Q: Let's start with the two sequences.
Target, an mRNA interferase toxin of the RelE/StbE family (toxin-antitoxin type II, Terrabacteria group): MPSYRSFVFTDTFLDSYTSRDFSAADRARFKRALRLLDEDERHPSLRLHQLQGPLAGVWSVSASDVLRITFERLDGGRKLLGVCSRHYDR
Starting binder, a nanobody (VHH): DVQLQASGGGSVQAGGSLRLSCVASQNISSFRYMGWYRQVPGSQRERVALIVPEIEFYAGSVEGRFTISRDNAKNSIYLQMNNLKPEDSAVYYCRARLRGIYWGQGTQVTVSS

Backbone model:
């Protein structure tokens, strides 16, 4: 059973994850991305990268072509979860 | 307005079990997420367990020992606490997220060595 021990959950993250803007299918994609991130953040499908500019220090992973989860790194390899979002490229 | 009533606390010897209950004044299936928190004097409340759509989460210190569950018919969530340790002694609160954040009254858990 996945334990999600590496994550610190925030109300901001939980509010975004449970937002009505996301379907049950979207949440299943977020759930899969969280499982992968907890197991191996280097999994290729996650496309792990650090954000730039004002969000320096914030990391992003993909849950789909347009779905993202952000986090910040904490001591001991833990991850402070940020938000679930939809991201559209120009 | 949401009211939450937490109960089931008490005193128990180390290794024992307790089951906490939290009854909501309205249908819990409409809540975005719920959870259990605990607080010792002089510290901030800490999250112990969460229940969200499709996922349950636990603090590492209680994983494998505590189980959160939901019974929509009784408008209740539960925290089954097994193999209790003295460091689990705290006031336990249930919390729910709908539009706002709602807290139940605390229920004291005391674990003697």
């Amino acid at each position: 059973m996945p334990s999600y021990r590496s994550f610190v959950f925030t109300d901001t993250f939980l509010d975004s994850y449970t937002s009505r803007d996301f379907s049950a299918a979207d949440r299943a994609r977020f759930k899969r991305a969280l499982r992968l991130l907890d197991e191996d953040e280097r999994h290729p499908s996650l496309r792990l990268h650090q954000l730039q500019g004002p969000l320096a220090g914030v990391w992003s992973v993909s849950a789909s072509d347009v779905l993202r989860i952000t986090f910040e790194r904490l001591d001991g390899g833990r991850k402070l979860l940020g938000v679930c979002s939809r991201h559209y490229d120009r | 307005d949401v009211q939450l009533q937490a109960s089931g606390g008490g005193s128990v010897q180390a290794g024992g079990s307790l089951r906490l209950s939290c009854v909501a004044s309205q249908n819990i299936s409409s809540f975005r997420y719920m959870g259990w928190y605990r607080q010792v004097p002089g510290s901030q409340r800490e999250r112990v367990a969460l229940i969200v759509p499709e996922i349950e989460f636990y603090a590492g210190s209680v994983e494998g020992r505590f189980t959160i569950s939901r019974d929509n018919a009784k408008n209740s969530i539960y925290l089954q606490m097994n193999n209790l340790k003295p460091e689990d002694s705290a006031v336990y609160y249930c919390r729910a997220r709908l539009r706002g954040i709602y807290w139940g009254q605390g229920t004291q858990v005391t674990v003697s060595s």
Where do they meet?

A: First, a caution: every structure and outcome here is computed, reflecting predicted interface quality, with no experiment behind it. Numbering simply counts along each chain, so the binder's numbers don't follow an antibody scheme.

The target's site is mostly helical, with Asp11, Leu14, Asp15, Tyr17, Thr18, Ala24, Arg27, Lys31 and Leu34, plus loop residues Ser3, Tyr4, Arg5, Phe7, Phe9 and Ser19. It therefore offers acidic, basic and greasy patches close together.

The binder meets the acidic patch with arginines: Arg95 and Arg97 in CDR3 form salt bridges with Asp11 and Asp15, framework Arg47 also pairs with Asp11, and Arg32 in CDR1 hydrogen-bonds to Asp15's backbone and to Thr18. Tyr33 sits against Leu14 and Asp15. In CDR2, Leu50 covers Leu14, Phe57 covers Tyr4 and Phe9, and Glu54 pairs with Arg27. Framework Glu63 pairs with Arg5.

Q: Take Ile55 in CDR2, which rests on the target's Tyr17 and Lys31. Does the binder bind the target better with I55L?

A: No, about the same, by prediction, so the starting design remains the running best. Leu55 keeps Lys31 and trades Tyr17 for Tyr4. The two side chains are similar in size and greasiness, which probably explains the small effect.

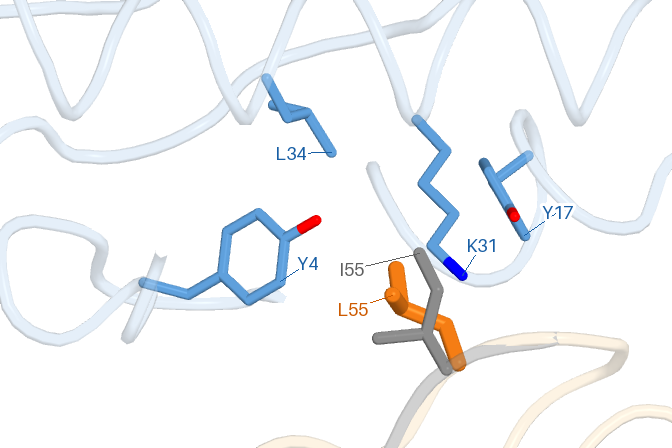
I55L, with the old side chain in gray, the new one in orange and target residues Tyr4, Tyr17, Lys31 and Leu34 in blue. These views use one predicted model apiece and draw its polar contacts as dashes; some don't hold up in repeat predictions, and the text doesn't count them.

Q: Next, CDR3. Arg97 makes a salt bridge with the target's Asp15. Quick q: does R97T make the binder bind the target better?

A: No, it is predicted to bind much worse, and the starting design stays in place. The model no longer settles on a clear placement, so there are no new contacts to read. Threonine has no charge to offer Asp15, which is a likely part of the loss.

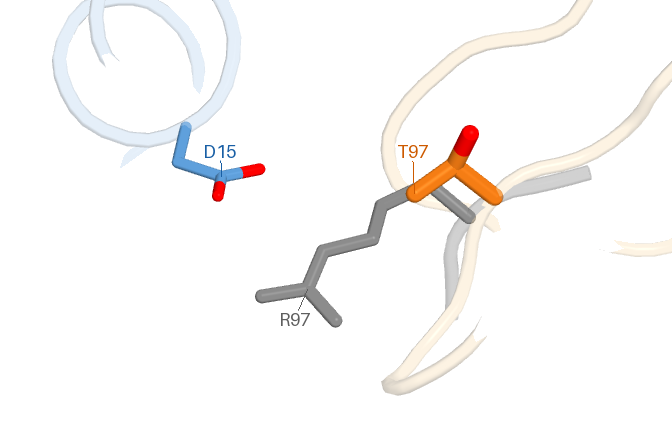
R97T beside the target's Asp15.

Q: Now a pair, Y33M/E54V. Tyr33 packs against the target's Leu14 and hydrogen-bonds to Asp15, while Glu54 has its salt bridge with Arg27 and a hydrogen bond from its own backbone to Lys31. Does this variant still hold onto the target as well as before?

A: No, the prediction is that it holds on much less well, and the running best is unchanged. Again no reliable placement emerges. The pair removes an aromatic ring and a negative charge together, so this design can't say which matters more.

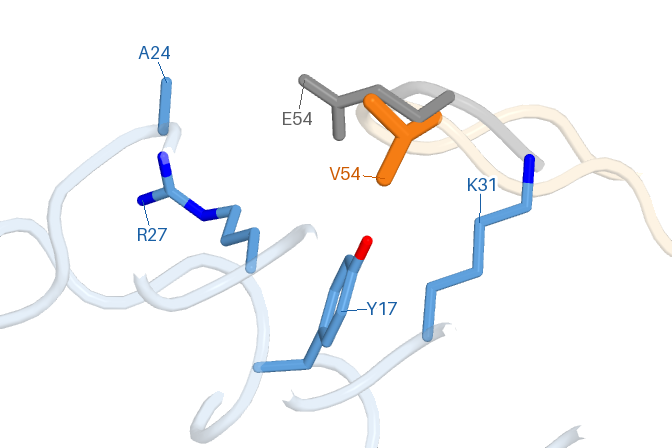
The E54V half of Y33M/E54V, with target residues Tyr17, Ala24, Arg27 and Lys31.

Q: And R32Y/R95I? Arg32 hydrogen-bonds to Asp15's backbone and to Thr18, and Arg95 pairs with Asp11, all on the target. Does the binder bind the target better with both substitutions?

A: No, much worse, according to the prediction; the starting design is kept. The binder's position becomes uncertain here too. Two positive charges facing an acidic patch are gone, a plausible cause, though the two effects can't be separated.

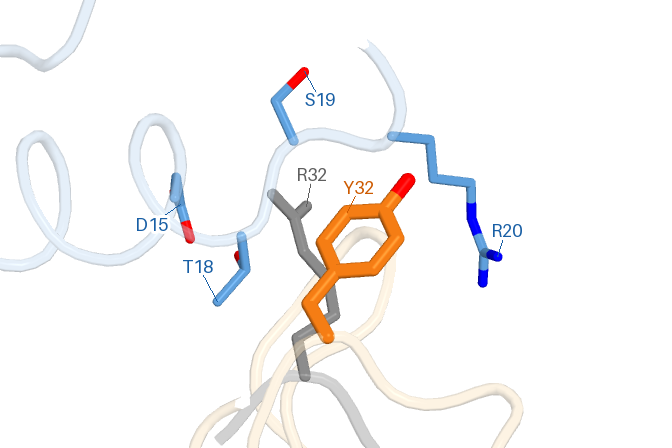
The R32Y half of R32Y/R95I, near target residues Asp15, Thr18, Ser19 and Arg20.

Q: Back to Glu54, this time alone, with the same links to the target's Arg27 and Lys31. Quick q: does E54K make the binder bind the target better?

A: No, it binds worse in the prediction, so the starting design still leads. Lys54 keeps the backbone hydrogen bond to Lys31 but loses the salt bridge with Arg27, and neighboring Pro53 loses its backbone hydrogen bond to Tyr17. The likely reason is charge: a lysine now faces a basic patch.

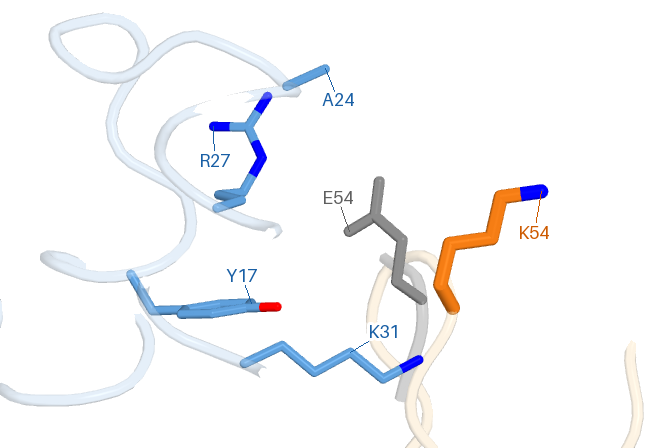
E54K, shown with target residues Tyr17, Ala24, Arg27 and Lys31.

Q: Tyr33 alone, then. It touches the target's Leu14 and Asp15. Does the Y33L variant still hold onto the target as well as before?

A: No, it is expected to hold on much less well, and it isn't carried forward. The model gives no dependable pose. Leucine is greasy but has neither a ring nor a hydroxyl, and this design alone doesn't show which of the two is missed.

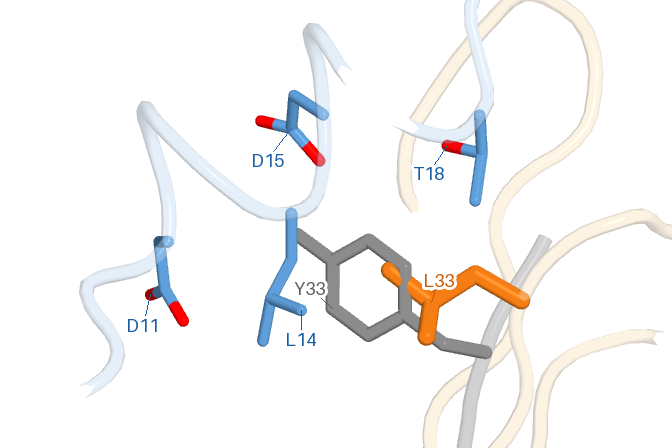
Y33L, with target residues Asp11, Leu14, Asp15 and Thr18.

Q: At the far end of CDR2, Phe57 lies on the target's Tyr4 and Phe9. Does the binder bind the target better with F57W?

A: Yes, much better, by prediction, and this design becomes the running best. Trp57 lies on the same two residues, and Val52 in CDR2 now reaches Leu14. Tryptophan's larger aromatic surface probably covers this greasy patch more fully.

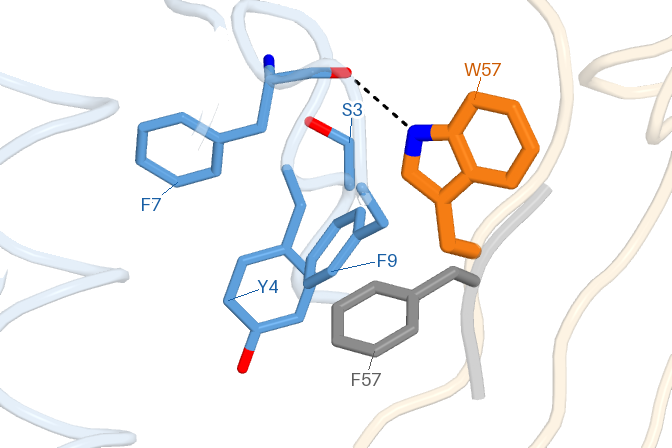
F57W against target residues Ser3, Tyr4, Phe7 and Phe9.

Q: With Trp57 in place, consider R32F/I101H. Arg32 hydrogen-bonds to Asp15's backbone and to Thr18, and also packs on Thr18; Ile101 in CDR3 only grazes Asp11. Quick q: does the pair make the binder bind the target better?

A: No, it binds much worse in the prediction, and the Trp57 design stays. Phe32 packs on Thr18 and Arg20 but makes no hydrogen bonds, Tyr33 shifts its packing from Asp15 to Thr18, and His101 still only grazes Asp11. Losing Arg32's polar links is a likely factor, although the pair doesn't isolate it.

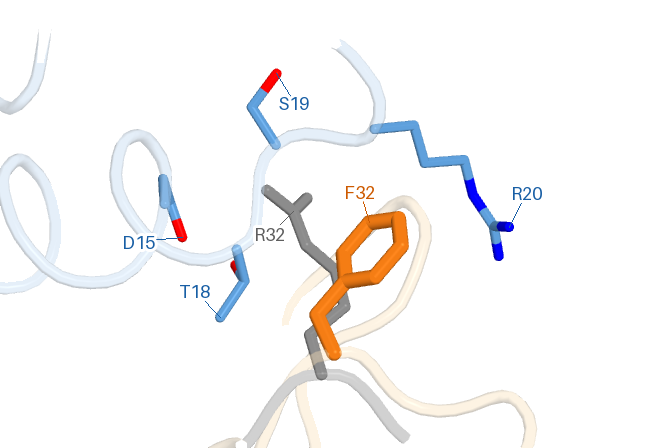
The R32F half of R32F/I101H, with target residues Asp15, Thr18, Ser19 and Arg20.

Q: Leu50, in CDR2, nestles against the target's Phe9 and Leu14. Does the L50Y variant still hold onto the target as well as before?

A: No, much less well, as predicted, so the running best doesn't change. Tyr50 touches Leu14 but not Phe9. Around it, Arg47 loses its salt bridge with Asp11 and Val52 loses Leu14, while Arg32 gains packing on Asp15. The bulkier side chain probably disturbs its neighbors.

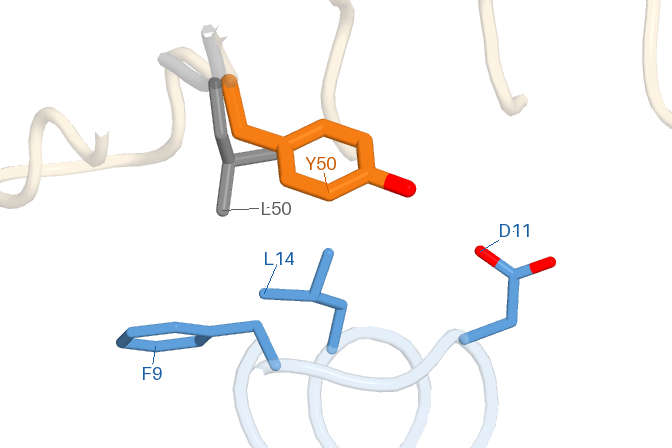
L50Y, with target residues Phe9, Asp11 and Leu14.

Q: Return to position 57, where the tryptophan covers the target's Tyr4 and Phe9. Does the binder bind the target better with W57Y?

A: No, worse, the prediction says, and Trp57 is retained. Tyr57 keeps Phe9 but loses Tyr4, even as Arg32 picks up packing on Asp15. Tyrosine is still aromatic, so the smaller surface is the likelier problem.

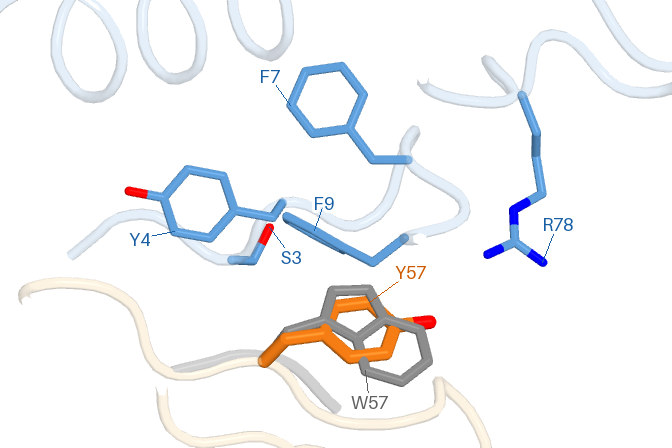
W57Y near target residues Ser3, Tyr4, Phe7, Phe9 and Arg78.

Q: Leu50 again, resting on the target's Phe9 and Leu14. Quick q: does L50I make the binder bind the target better?

A: No, it is predicted to bind worse, leaving the running best as it was. Ile50 still reaches Leu14 but not Phe9, and Val52 loses Leu14 as well. Isoleucine is just as greasy and about the same size, so the side chain's shape seems to matter here.

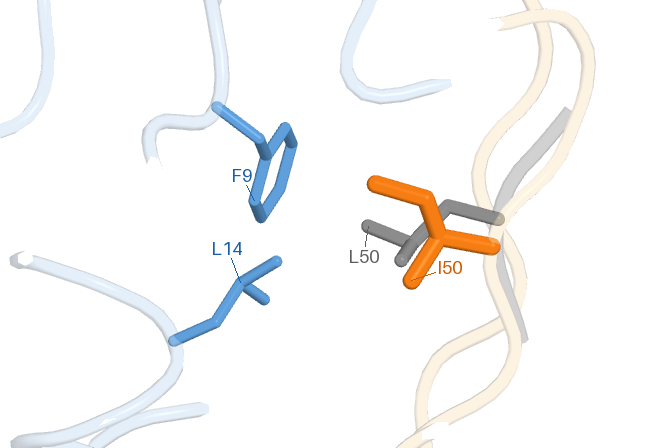
L50I beside target residues Phe9 and Leu14.

Q: What about Arg32 by itself, with its hydrogen bonds to Asp15's backbone and Thr18? Does the R32G variant still hold onto the target as well as before?

A: No, much less well in the prediction, and Arg32 stays. Gly32 hardly meets Thr18, and Val52 loses Leu14. Tyr33 gains a hydrogen bond to Asp11, evidently not enough to compensate. Glycine has no side chain to replace the arginine's contacts, which is the probable reason.

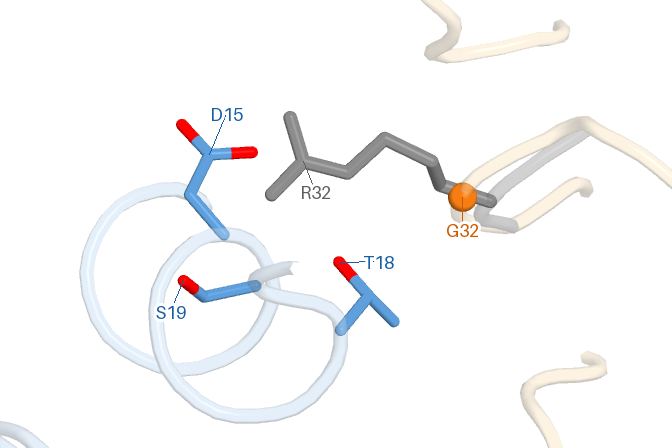
R32G, with target residues Asp15, Thr18 and Ser19.

Q: Y33L was tried on the starting design; here it is on the Trp57 design, where Tyr33 still packs on the target's Leu14 and Asp15 and hydrogen-bonds to Asp15. Does the binder bind the target better with Y33L now?

A: No, again much worse by prediction, and the substitution is dropped. As before, the model finds no trustworthy placement. The stronger Trp57 contact doesn't appear to make up for replacing tyrosine with leucine.

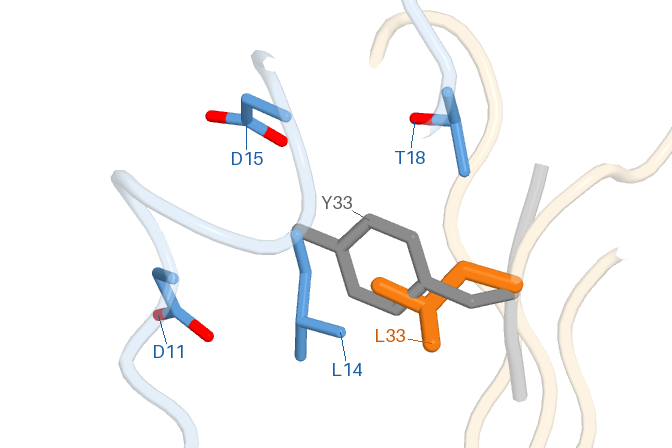
Y33L in the Trp57 design, near target residues Asp11, Leu14, Asp15 and Thr18.

Q: Ser30 is in CDR1 but has no steady contact with the target. Quick q: does S30T make the binder bind the target better?

A: No, predicted binding stays about the same, and the running best is kept. Thr30 makes no steady contact either, though Arg32 gains packing on Asp15. A small polar residue replaces another away from the interface, so little change is unsurprising.

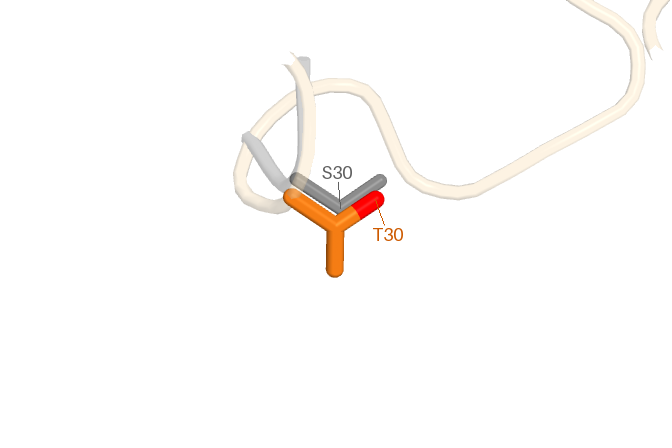
S30T up close, with no target residue near enough to be drawn.

Q: Pro53, in CDR2, offers the target only a backbone hydrogen bond to Tyr17. Does the P53R variant still hold onto the target as well as before?

A: Yes, and even better, by prediction, so it becomes the running best. Arg53 packs on Tyr17, although it sits near the like-charged Arg27 and Glu54 loses its packing on Lys31. The longer side chain's cover over Tyr17 may outweigh those costs, but the contacts don't settle it.

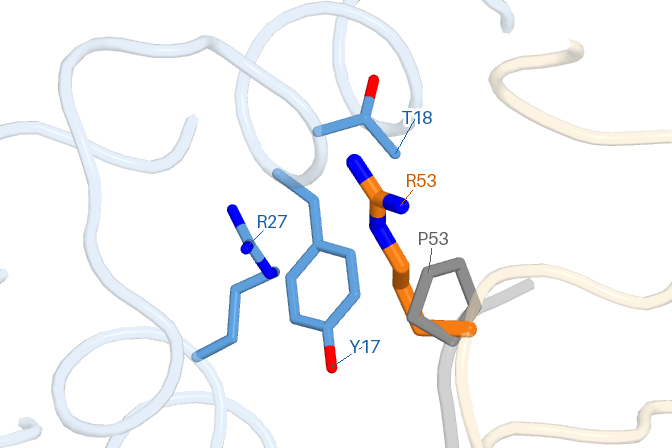
P53R, with target residues Tyr17, Thr18 and Arg27.

Q: Building on Arg53, consider Y33F/V52A. Tyr33 packs on the target's Leu14 and hydrogen-bonds to Asp15; Val52 packs on Leu14 and Tyr17. Does the binder bind the target better with both?

A: Yes, better, the prediction says, and the pair is carried forward. Phe33 packs on Asp11 and Leu14 without the hydrogen bond, and Ala52 only skims Leu14, Tyr17 and Thr18. Meanwhile Glu54 gains a hydrogen bond to Tyr17 and both packing and a salt bridge with Arg27. The smaller Ala52 might give CDR2 room to settle, but the pair doesn't show which substitution helps.

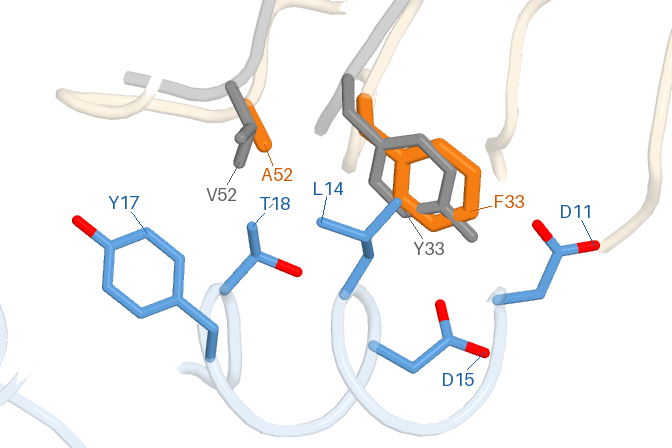
Y33F and V52A together, with target residues Asp11, Leu14, Asp15, Tyr17 and Thr18.

Q: From there, F33L/R95S: Phe33 packs on the target's Asp11 and Leu14, and Arg95 pairs with Asp11. Quick q: does this make the binder bind the target better?

A: No, it binds much worse in the prediction, and the running best stands. No firm placement comes out of the model. An aromatic ring and a positive charge disappear together, so the blame can't be divided.

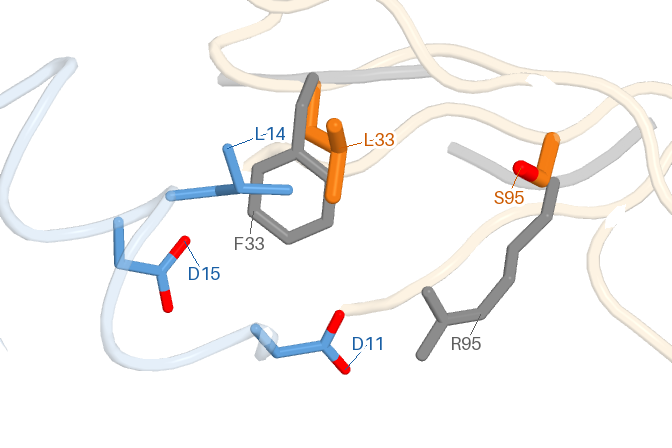
F33L and R95S, beside target residues Asp11, Leu14 and Asp15.

Q: Then L50M/E54V. Leu50 covers the target's Phe9 and Leu14; Glu54 pairs with Arg27, packs on it and Lys31, and hydrogen-bonds to Tyr17, with its backbone also bonded to Lys31. Does this variant still hold onto the target as well as before?

A: No, much less well, as modelled, so neither substitution is kept. The predicted pose is too uncertain to read. Valine can't supply Glu54's negative charge, a likely contributor, but methionine's share is unknown.

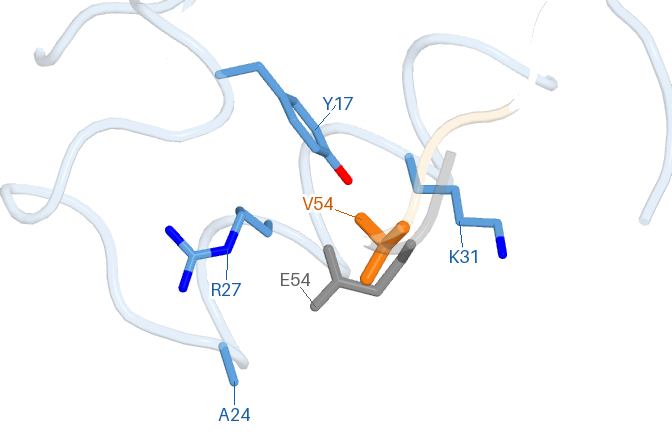
The E54V half of L50M/E54V, with target residues Tyr17, Ala24, Arg27 and Lys31.

Q: Position 33 once more, where phenylalanine packs on the target's Asp11 and Leu14. Does the binder bind the target better with F33Y?

A: No, about the same, by prediction, and Phe33 stays. Tyr33 hydrogen-bonds to Asp11 and Asp15 and packs on Leu14 and Asp15, yet those extra bonds bring no predicted gain. The ring seems to matter more than the hydroxyl.

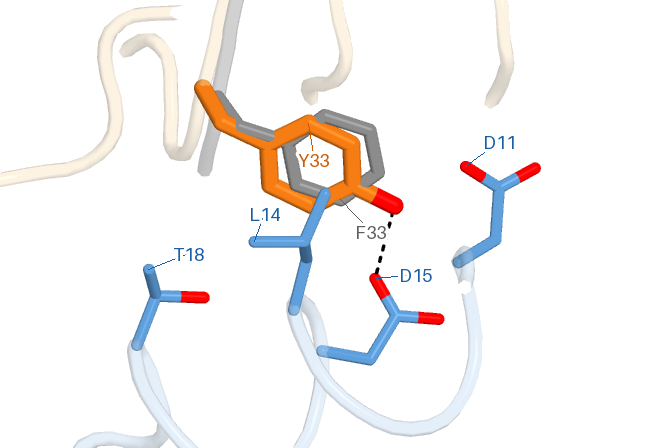
F33Y, with target residues Asp11, Leu14, Asp15 and Thr18.

Q: So which design is best overall, and what does this target want from a binder?

A: The best is the running best that came out of Y33F/V52A. It differs from the start by Y33F, V52A, P53R and F57W, and is predicted to bind much better.
Final binder: DVQLQASGGGSVQAGGSLRLSCVASQNISSFRFMGWYRQVPGSQRERVALIAREIEWYAGSVEGRFTISRDNAKNSIYLQMNNLKPEDSAVYYCRARLRGIYWGQGTQVTVSS

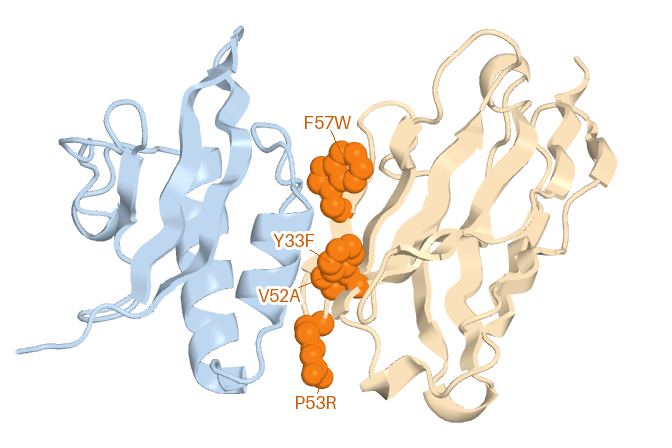
The whole final complex, target in pale blue and binder in pale orange, with the side chains that differ from the start as orange spheres.

The predictions favor positive charge against the target's Asp11 and Asp15. Arg32 and Arg97 each look costly to replace; Arg95 probably belongs with them, though it was only changed alongside another residue. Arg47 makes similar contacts but was never substituted.

Position 33 favors an aromatic ring: phenylalanine and tyrosine come out even in the final background, while leucine alone fails twice. Position 50 favors leucine, since tyrosine and isoleucine both do worse. Position 57 favors tryptophan over phenylalanine or tyrosine, consistent with a broad aromatic surface over Phe9 and its surroundings.

Facing Arg27 and Lys31, position 54 favors glutamate. Lysine is worse there, and valine appears only in losing pairs. Arginine helps at position 53 despite nearby Arg27, so a like charge close by isn't always prohibitive. Alanine at 52 arrives in a winning pair, its own share unproven. Position 55 tolerates isoleucine or leucine, and position 30 matters little.

What to avoid, on these predictions, is removing the arginines that face the acidic patch, putting positive charge at 54, swapping the ring at 33 for leucine, or reshaping the leucine at 50.